Side-chain edits in a minibinder against a family 3 solute-binding protein

The target was a solute-binding protein family 3/N-terminal domain-containing protein from Gammaproteobacteria.

Target sequence: MWQQVVLLSCLSFFAVAEPLDVQFQSKMSPDWLTREPAGNESLELSLMRLIFAHNSGLRPDFALVNHTKASELTRTSPNSCMASILKNPQREAEFLFSKPFSAIEGLKLYLPAESLFHQPLQSKLKQWGGKVRLRELLLTEPDFILGLDRERSYGSNLDLLFKENAVSRNLYFKQSGAQIARLWPMLQQHRVSAVLEYPFMLATTDASQLEGYSVAEAEPLQLAYFACNKSETGQAIIDQLNQSIESLVGTRGYLGLHLKTVPTERQQDFLQNYNRLMPGDLD

Starting binder sequence: MKLTKEELDAIRKVMLTILAELGEDTPENVNRVNALIDDLKANVEQKDIEEVFAEVMQFISSLGMSEDHTFLYQLGVSQAMAEIKERKKRES

Structure prediction before any mutation:
């Protein structure tokens, strides 16, 4: 009788809590985690494999749904989450967010390599701390024209700047529905002086034809997150995801996957921003 | 620099994988991805990697997806194509 009580106490002390069942609202096969990775998987999918391989508190299941259905299910089902989602205030009101699990380089200001604006930019860059102060550029260079997409958000700070009357003469907004390719021809034709774009959009472009500058008013990294239903179960799932993200972010394998997306000459700057931002709000 | 038909098939696989990952793999979208890659393969000798990249990025923008899905799709495909370009540079 007393030996049974001792054994039950020992078993209770060593009992492992059951994993949380989580529904990820995205299209991946049920065996996605156990089969061989595709040769050119995205950064985010590669990182998710590391997260789920090391997490023992979640039992993920993947649902085949479109974007609209994914948002609806995550809004209404307590154990539903979405992956690889960008954060904004509207979504923060609707969902619980993880810490960021992936990062890429933020928007840069790109000019043709032969642009006459490089000299004035370079002469001010040291004063500006190594980043272009776009507002000051737009106020002090009357012939400088920034090409923008009317329907695109460039982030809160830049979007507010582009609404200021004082800079409006230096902005060119392309027509609604225009694709990225239309701004590039205008840049090549000198109809605009510069564009704002992510470095990954230039991955195959001949780098000798363009010069890019970091922008003070831009986010240094674009971050992606998990988002879960606003429920007790959703919070427990977020807590498990955060534990894995925090454990993995500083590892060589996890960082190495990120660094593959960044040319060697920019890796030091990326790493400084990564270290500041990727444990998220903890530091 | 020119892509091979095999490299275009690898890009197809990446495009379909990420499309499904985003939950955007309707039969219409899958057919459009396959049609794009089939056309690029038929013209493989006429286009360099930069022209192919521009066409793929423009195609993704044309799918009518949300801004964040368009961003994530373009990011994943551009990473795959950048890896192909880097490997080809090392082999030349």
């Amino acid at each position: 009788m007393w030996q049974q009580v001792v054994l039950l106490s020992c078993l209770s002390f060593f009992a492992v809590a059951e994993p949380l069942d989580v529904q990820f609202q995205s299209k991946m096969s049920p065996d996605w985690l156990t089969r061989e990775p595709a040769g050119n998987e995205s950064l985010e999918l590669s990182l998710m494999r590391l997260i789920f391989a090391h997490n023992s508190g979640l039992r993920p299941d993947f649902a085949l749904v479109n974007h609209t259905k994914a948002s609806e299910l995550t809004r209404t089902s307590p154990n539903s989450c979405m992956a690889s989602i960008l954060k904004n205030p509207q979504r923060e009101a609707e969902f619980l967010f993880s810490k960021p699990f992936s990062a890429i380089e933020g928007l840069k200001l790109y000019l043709p390599a032969e642009s006459l604006f490089h000299q004035p930019l370079q002469s001010k860059l040291k004063q500006w701390g190594g980043k272009v102060r776009l507002r000051e550029l737009l106020l002090t260079e009357p012939d400088f024209i920034l090409g923008l997409d009317r329907e695109r958000s460039y982030g809160s700070n830049l979007d507010l700047l582009f609404k200021e009357n004082a800079v409006s003469r230096n902005l060119y907004f392309k027509q609604s529905g225009a694709q990225i390719a239309r701004l590039w021809p205008m840049l090549q034709q000198h109809r605009v002086s510069a564009v704002l774009e992510y470095p990954f959009m230039l991955a195959t472009t001949d780098a000798s034809q363009l010069e890019g500058y970091s922008v003070a008013e831009a986010e240094p990294l674009q971050l992606a997150y998990f988002a879960c239903n606003k429920s007790e179960t959703g919070q427990a799932i977020i807590d498990q995801l955060n534990q894995s993200i925090e454990s993995l972010v500083g590892t060589r394998g996890y960082l190495g996957l990120h660094l593959k997306t960044v040319p060697t000459e920019r890796q030091q700057d990326f790493l400084q921003n990564y270290n500041r931002l990727m444990p998220g709000d903890l530091d | 620099m020119k892509l091979t038909k095999e490299e275009l098939d690898a890009i197809r696989k990446v495009m379909l994988t990420i499309l499904a990952e985003l939950g955007e793999d309707t039969p219409e979208n899958v057919n459009r991805v396959n049609a794009l890659i089939d056309d690029l393969k038929a013209n493989v000798e006429q286009k360099d990697i930069e022209e192919v990249f521009a066409e793929v990025m423009q195609f993704i923008s044309s799918l009518g997806m949300s801004e964040d899905h368009t961003f994530l799709y373009q990011l994943g495909v551009s990473q795959a194509m950048a890896e192909i370009k880097e490997r080809k540079k090392r082999e030349s």

All structures and binding changes described here were predicted by computation, not observed in experiments.

When Asp25Leu was made in the starting binder, predicted affinity slipped. Asp25 lay in a binder loop and had no steady contact with the target, yet the leucine variant could not be placed on the target with confidence. The contacts did not explain the loss, and the start remained the running best.

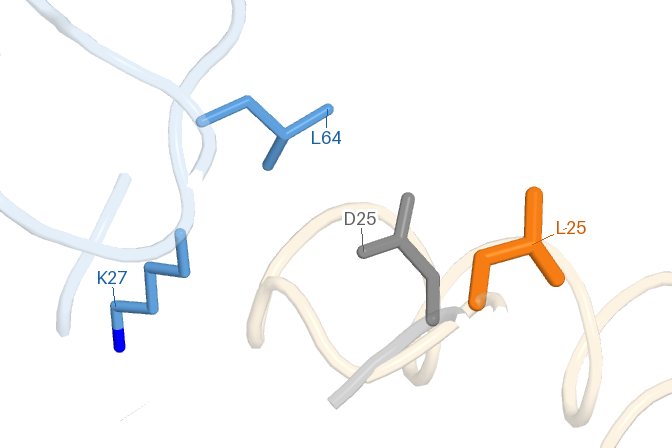
Asp25Leu, with the old side chain in gray, the new one in orange, and target residues Lys27 and Leu64 in blue. Dashes in these pictures mark polar contacts in a single prediction; only those that persist from model to model count as bonds in the text.

Glu21Gln seemed to hurt modelled binding and was dropped. The glutamate, in binder helix 1, only grazed target Ser26, Lys27, Met28 and Leu45, and with glutamine no reliable binding mode emerged. Since the edit kept the size but removed the charge, attraction to target Lys27 may have contributed.

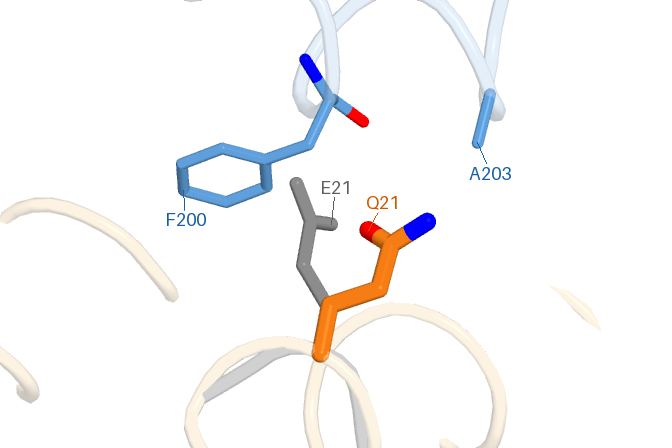
Glu21Gln with target Phe200 and Ala203, the old binder superimposed on the new pose.

Phe53Asn was predicted to be affinity-reducing. From binder helix 3, the phenylalanine had rested against target Met201, Ala203 and Thr204, whereas the asparagine variant had no dependable placement. A small polar amide was probably a poor substitute for a ring covering this largely nonpolar patch, and Phe53 stayed.

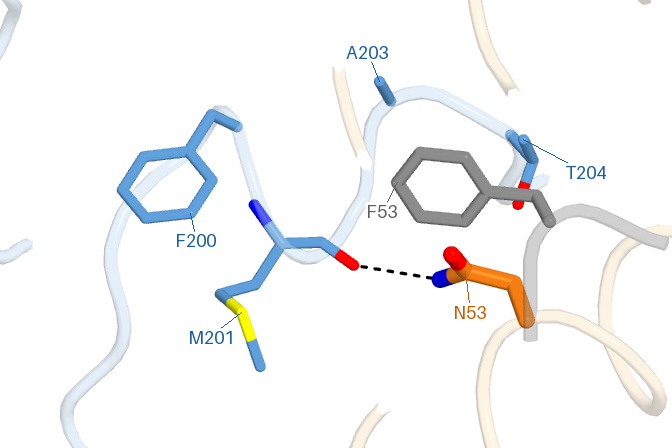
Phe53Asn with target Phe200, Met201, Ala203 and Thr204.

With Lys13Tyr, computed affinity fell, and the edit was discarded. The lysine in binder helix 1 had no consistent partner on the target, and the complex became uncertain with tyrosine. No specific lost contact accounted for the result.

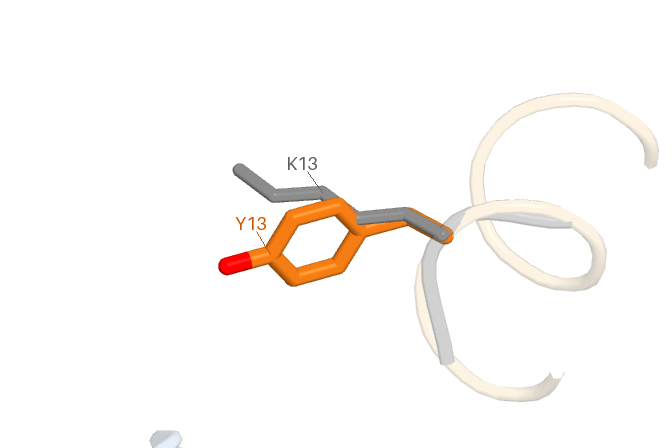
Lys13Tyr, the old binder superimposed on the new pose, with no target residue near enough to be drawn.

Gln74Ser appeared to weaken predicted binding. The glutamine in binder helix 4 had lain against target Phe200 and Met201, and the serine variant found no well-defined position. The starting design may have depended on the reach of the longer side chain, and it remained the running best.

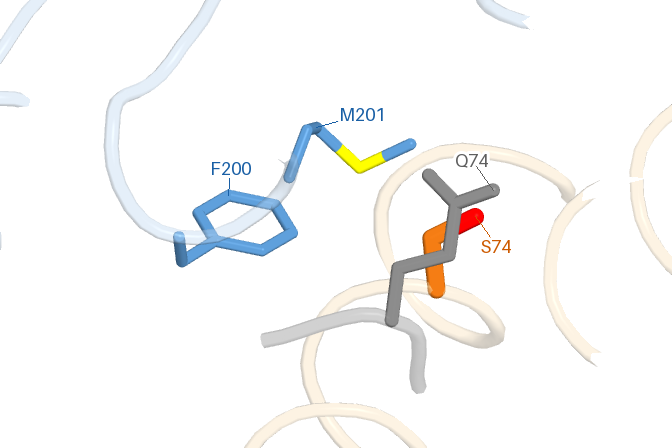
Gln74Ser with target Phe200 and Met201.

Ala82Arg was computed to be affinity-enhancing and gave a new running best. Alanine in binder helix 4 had scarcely reached target Ala203, while arginine packed against it and hydrogen-bonded to the backbone of target Lys260. Elsewhere, binder Leu72 met target Glu44, binder Met81 met target Thr204, and binder Lys85 gained a hydrogen bond to the backbone of target Thr205. The benefit may therefore have come from better seating of the whole helix as much as from the arginine's own contacts.

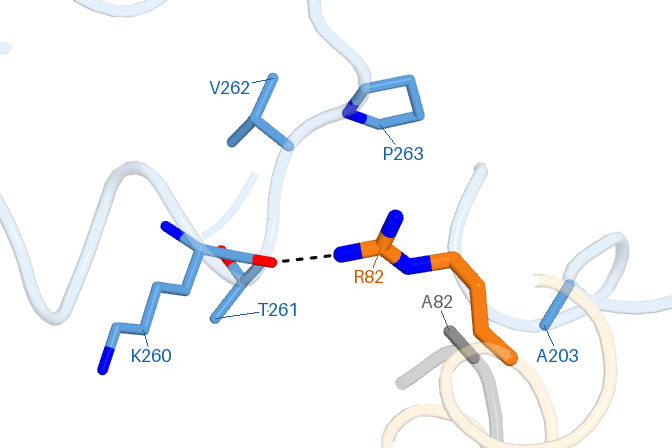
Ala82Arg with target Ala203, Lys260, Thr261, Val262 and Pro263.

When Ile18Gln was added, predicted affinity climbed, and the edit was carried forward. The isoleucine in binder helix 1 had made no lasting contact. Glutamine hydrogen-bonded to the backbone of target Asn40 and lay against target Ser42, while binder Glu21 gained contact with target Glu41 and a hydrogen bond to the Ser42 backbone. Binder Arg82 also reached target Pro263. An amide can pair with the exposed backbone of a polar loop as a hydrocarbon cannot, which probably helped anchor helix 1.

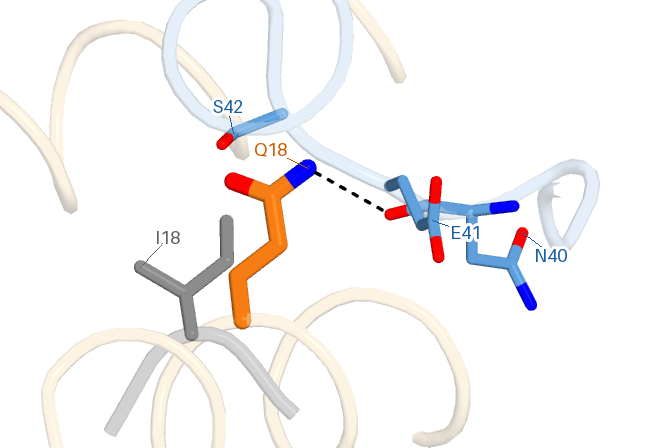
Ile18Gln with target Asn40, Glu41 and Ser42.

Ser78Ala seemed to help modelled binding and joined the running best. Both side chains touched target Phe200 from binder helix 4, and the variant gained a hydrogen bond from binder Glu50 to the backbone of target Asp206. Alanine favors helices and has no hydroxyl to bury against an aromatic ring, and either property could have contributed.

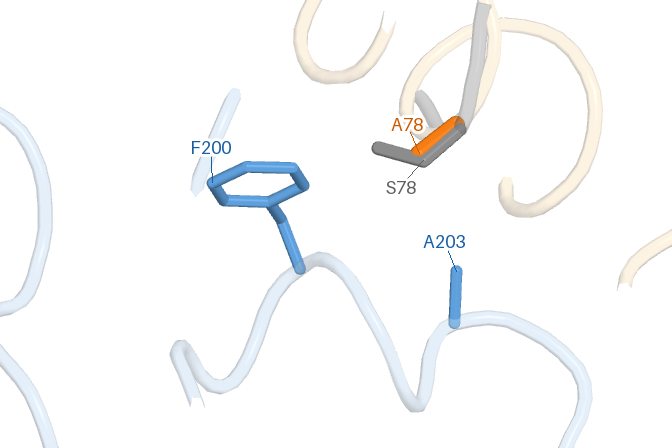
Ser78Ala with target Phe200 and Ala203.

The prediction for Ile49Asp was reduced affinity, so isoleucine was retained. It had packed against target Thr204 from binder helix 3, but aspartate hardly touched that residue, and binder Lys85 lost its hydrogen bond to the backbone of target Thr205. A short, charged side chain apparently supported this target loop less well than a branched nonpolar one.

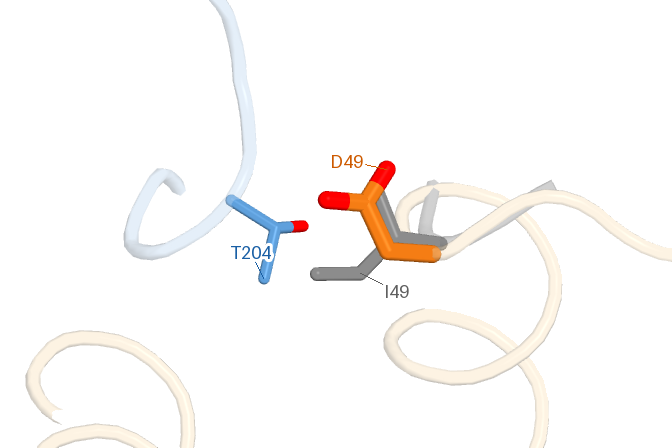
Ile49Asp with target Thr204.

With Arg82Val, computed affinity dropped sharply, and the edit was rejected. Valine still touched target Ala203 but lost the contact with target Pro263 and the hydrogen bond to target Lys260. Along helix 4, binder Met81 and Lys85 lost their respective links to target Thr204 and Thr205, while binder Leu72 and Gln74 gained contacts with target Ser84 and Phe200. This pattern suggested a shifted helix. Valine branches close to the backbone and suits helices poorly, which may have mattered more than the missing arginine.

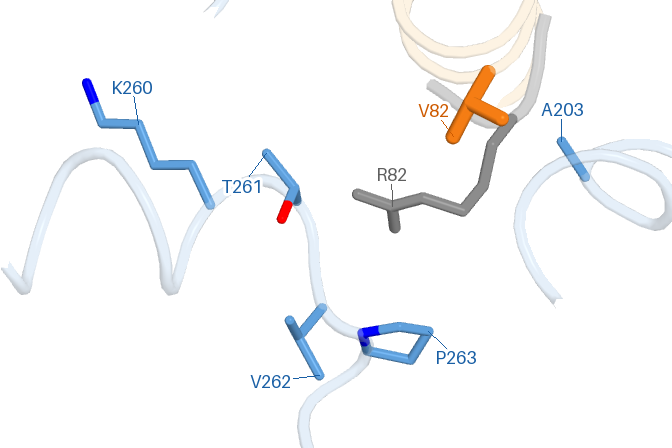
Arg82Val with target Ala203, Lys260, Thr261, Val262 and Pro263.

Leu75His appeared to strengthen predicted binding and was kept. Histidine in binder helix 4 preserved leucine's contacts with target Ile104 and Phe200 and added one with target Thr261. Binder Gln74 gained contact with target Phe200, although binder Ser66 and Met81 parted from target His67 and Thr204, respectively. A close approach of like charges, binder Glu21 and target Glu41, also disappeared. A flat, partly polar ring plausibly suited a site bordered by both hydrophobic side chains and a threonine.

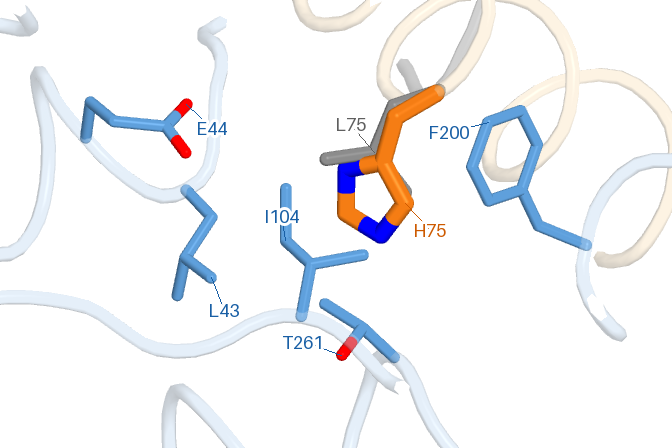
Leu75His with target Leu43, Glu44, Ile104, Phe200 and Thr261.

Gln79His was predicted to be roughly affinity-neutral and was not adopted. Either side chain lay against target Thr261 from binder helix 4, so the ring seemed to offer nothing beyond what the amide supplied.

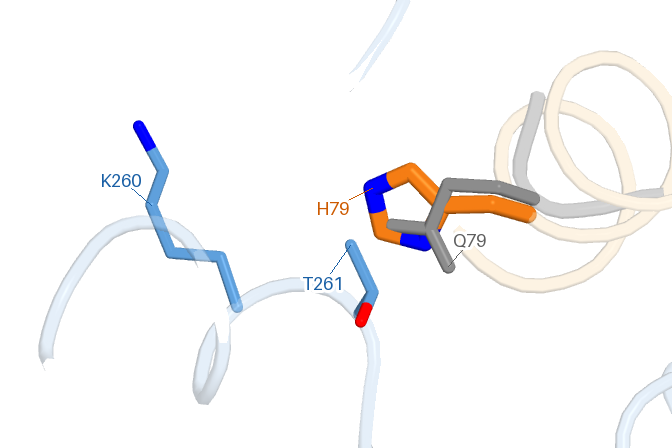
Gln79His with target Lys260 and Thr261.

When Phe71Leu was made, modelled affinity was essentially preserved. Leucine in binder helix 4 kept the contacts with target Tyr198, Phe200 and Gln222 but lost the one with target Ile104, while binder Arg82 regained contact with target Ala203. A sizeable hydrophobic side chain seemed sufficient here, even without a ring. The running best retained Phe71.

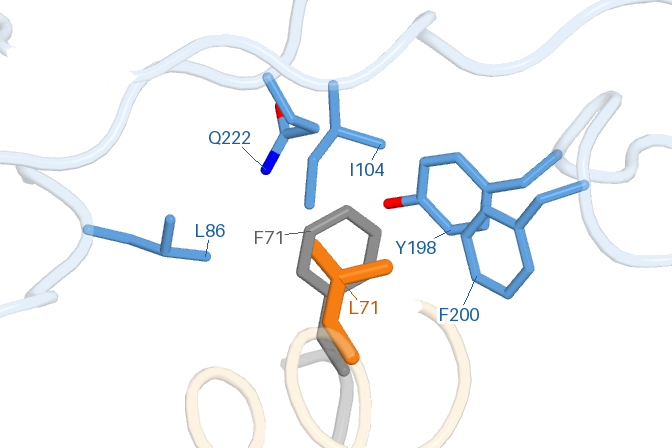
Phe71Leu with target Leu86, Ile104, Tyr198, Phe200 and Gln222.

Ala78Phe seemed to hurt computed binding and was set aside. Alanine had touched only target Phe200, whereas phenylalanine also reached target Met201 and Thr204. Binder Glu50 gained contact with target Thr205, and binder Gln79 a hydrogen bond to the backbone of target Thr261. However, binder Ile49 lost target Thr204, binder Phe53 lost target Met201, and binder Lys85 lost its hydrogen bond to the Thr204 backbone. The bulky ring probably made its contacts by displacing neighbors that were already well placed.

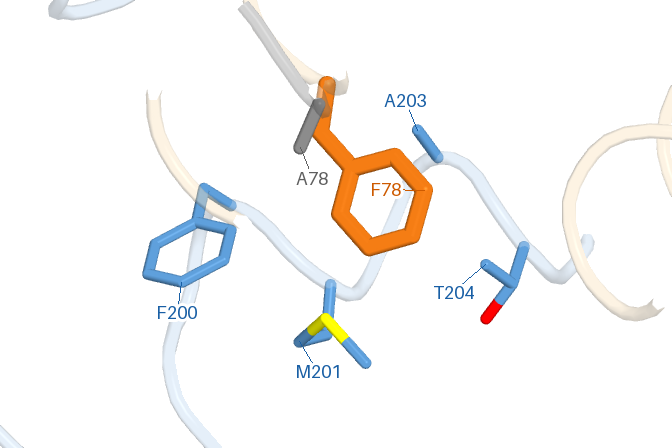
Ala78Phe with target Phe200, Met201 and Thr204.

Arg82Lys came out about affinity-neutral in the prediction, and arginine stayed. Lysine only brushed target Ala203 and Lys260, without arginine's hydrogen bond to the Lys260 backbone or its packing against target Pro263. Those contacts appeared dispensable in this background.

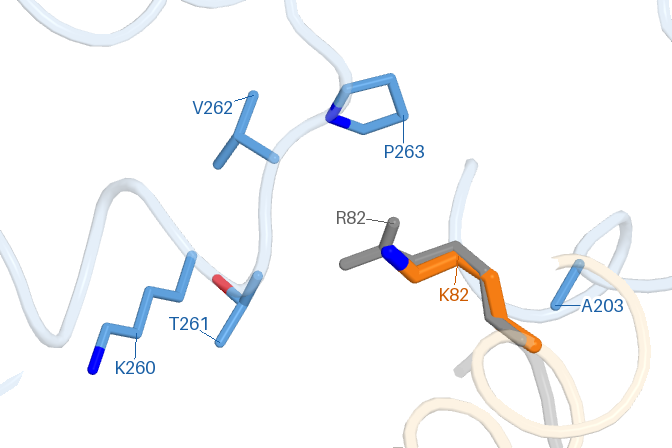
Arg82Lys with target Ala203, Lys260, Thr261, Val262 and Pro263.

With Arg82Ala, predicted affinity held about level, and the running best was unchanged. Alanine gave up the same contacts, along with the positive charge, and merely grazed target Ala203. Arginine had outperformed alanine earlier, so the edits adopted since may have made its contribution redundant. Tolerance of alanine also fitted the idea that valine had suffered from its shape, although valine was tested before Leu75His.

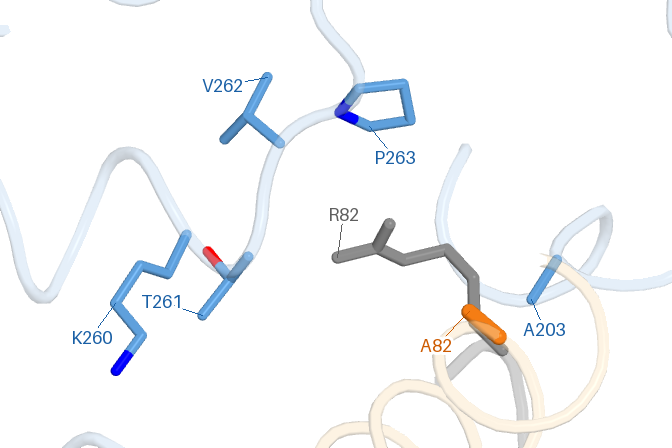
Arg82Ala with target Ala203, Lys260, Thr261, Val262 and Pro263.

Gln74Ser, repeated on the running best, seemed to matter little for modelled binding and was not carried forward. Serine touched target Phe200 just as glutamine did. The same edit had harmed the starting design, which suggested that an interface with more support elsewhere could tolerate the shorter side chain.

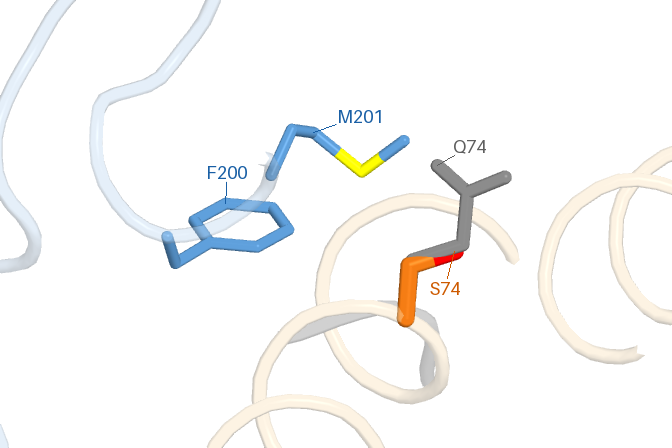
Gln74Ser with target Phe200 and Met201.

The best design overall combined Ile18Gln/Leu75His/Ser78Ala/Ala82Arg. It ranked far above the start in predicted binding, and its interface was modelled with confidence.

Final binder sequence: MKLTKEELDAIRKVMLTQLAELGEDTPENVNRVNALIDDLKANVEQKDIEEVFAEVMQFISSLGMSEDHTFLYQHGVAQAMREIKERKKRES

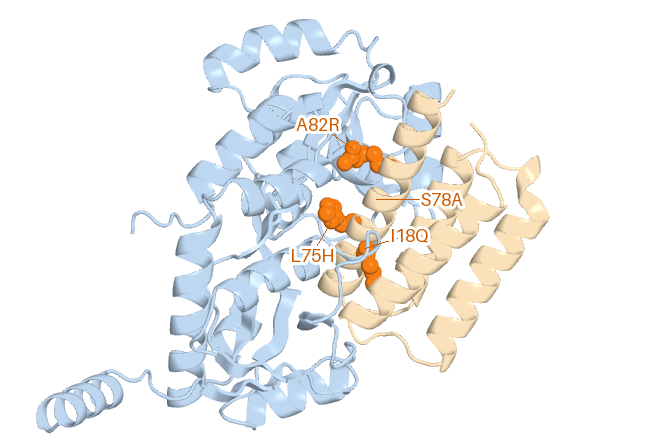
The whole final complex, with the target in pale blue, the binder in pale orange, and side chains that differ from the start as orange spheres.

Taken together, the predictions favored a binder that covered the target loop from Phe200 to Thr205 with helices 3 and 4. On the binder, this called for hydrophobic side chains at Ile49 and Phe53, phenylalanine or leucine at position 71, histidine at 75 and a small nonpolar residue at 78, with Lys85 hydrogen-bonding to the loop's backbone. Binder Asp68 formed a salt bridge with target Arg91, though neither it nor Lys85 was edited. A second, polar patch favored binder Gln18 and Glu21 hydrogen-bonding to target Asn40 and Ser42, and in the final complex binder Lys13 touched target Asn40 while binder Asp25 paired with target Lys27.

Once these contacts were in place, the binder tolerated serine at 74, histidine at 79, and lysine or alanine at 82, each tested singly. The predictions disfavored valine at 82, a bulky ring at 78, and short polar or charged residues at 49 and 53, as well as, in the starting design, the uncharged replacements tried at 13, 21 and 25.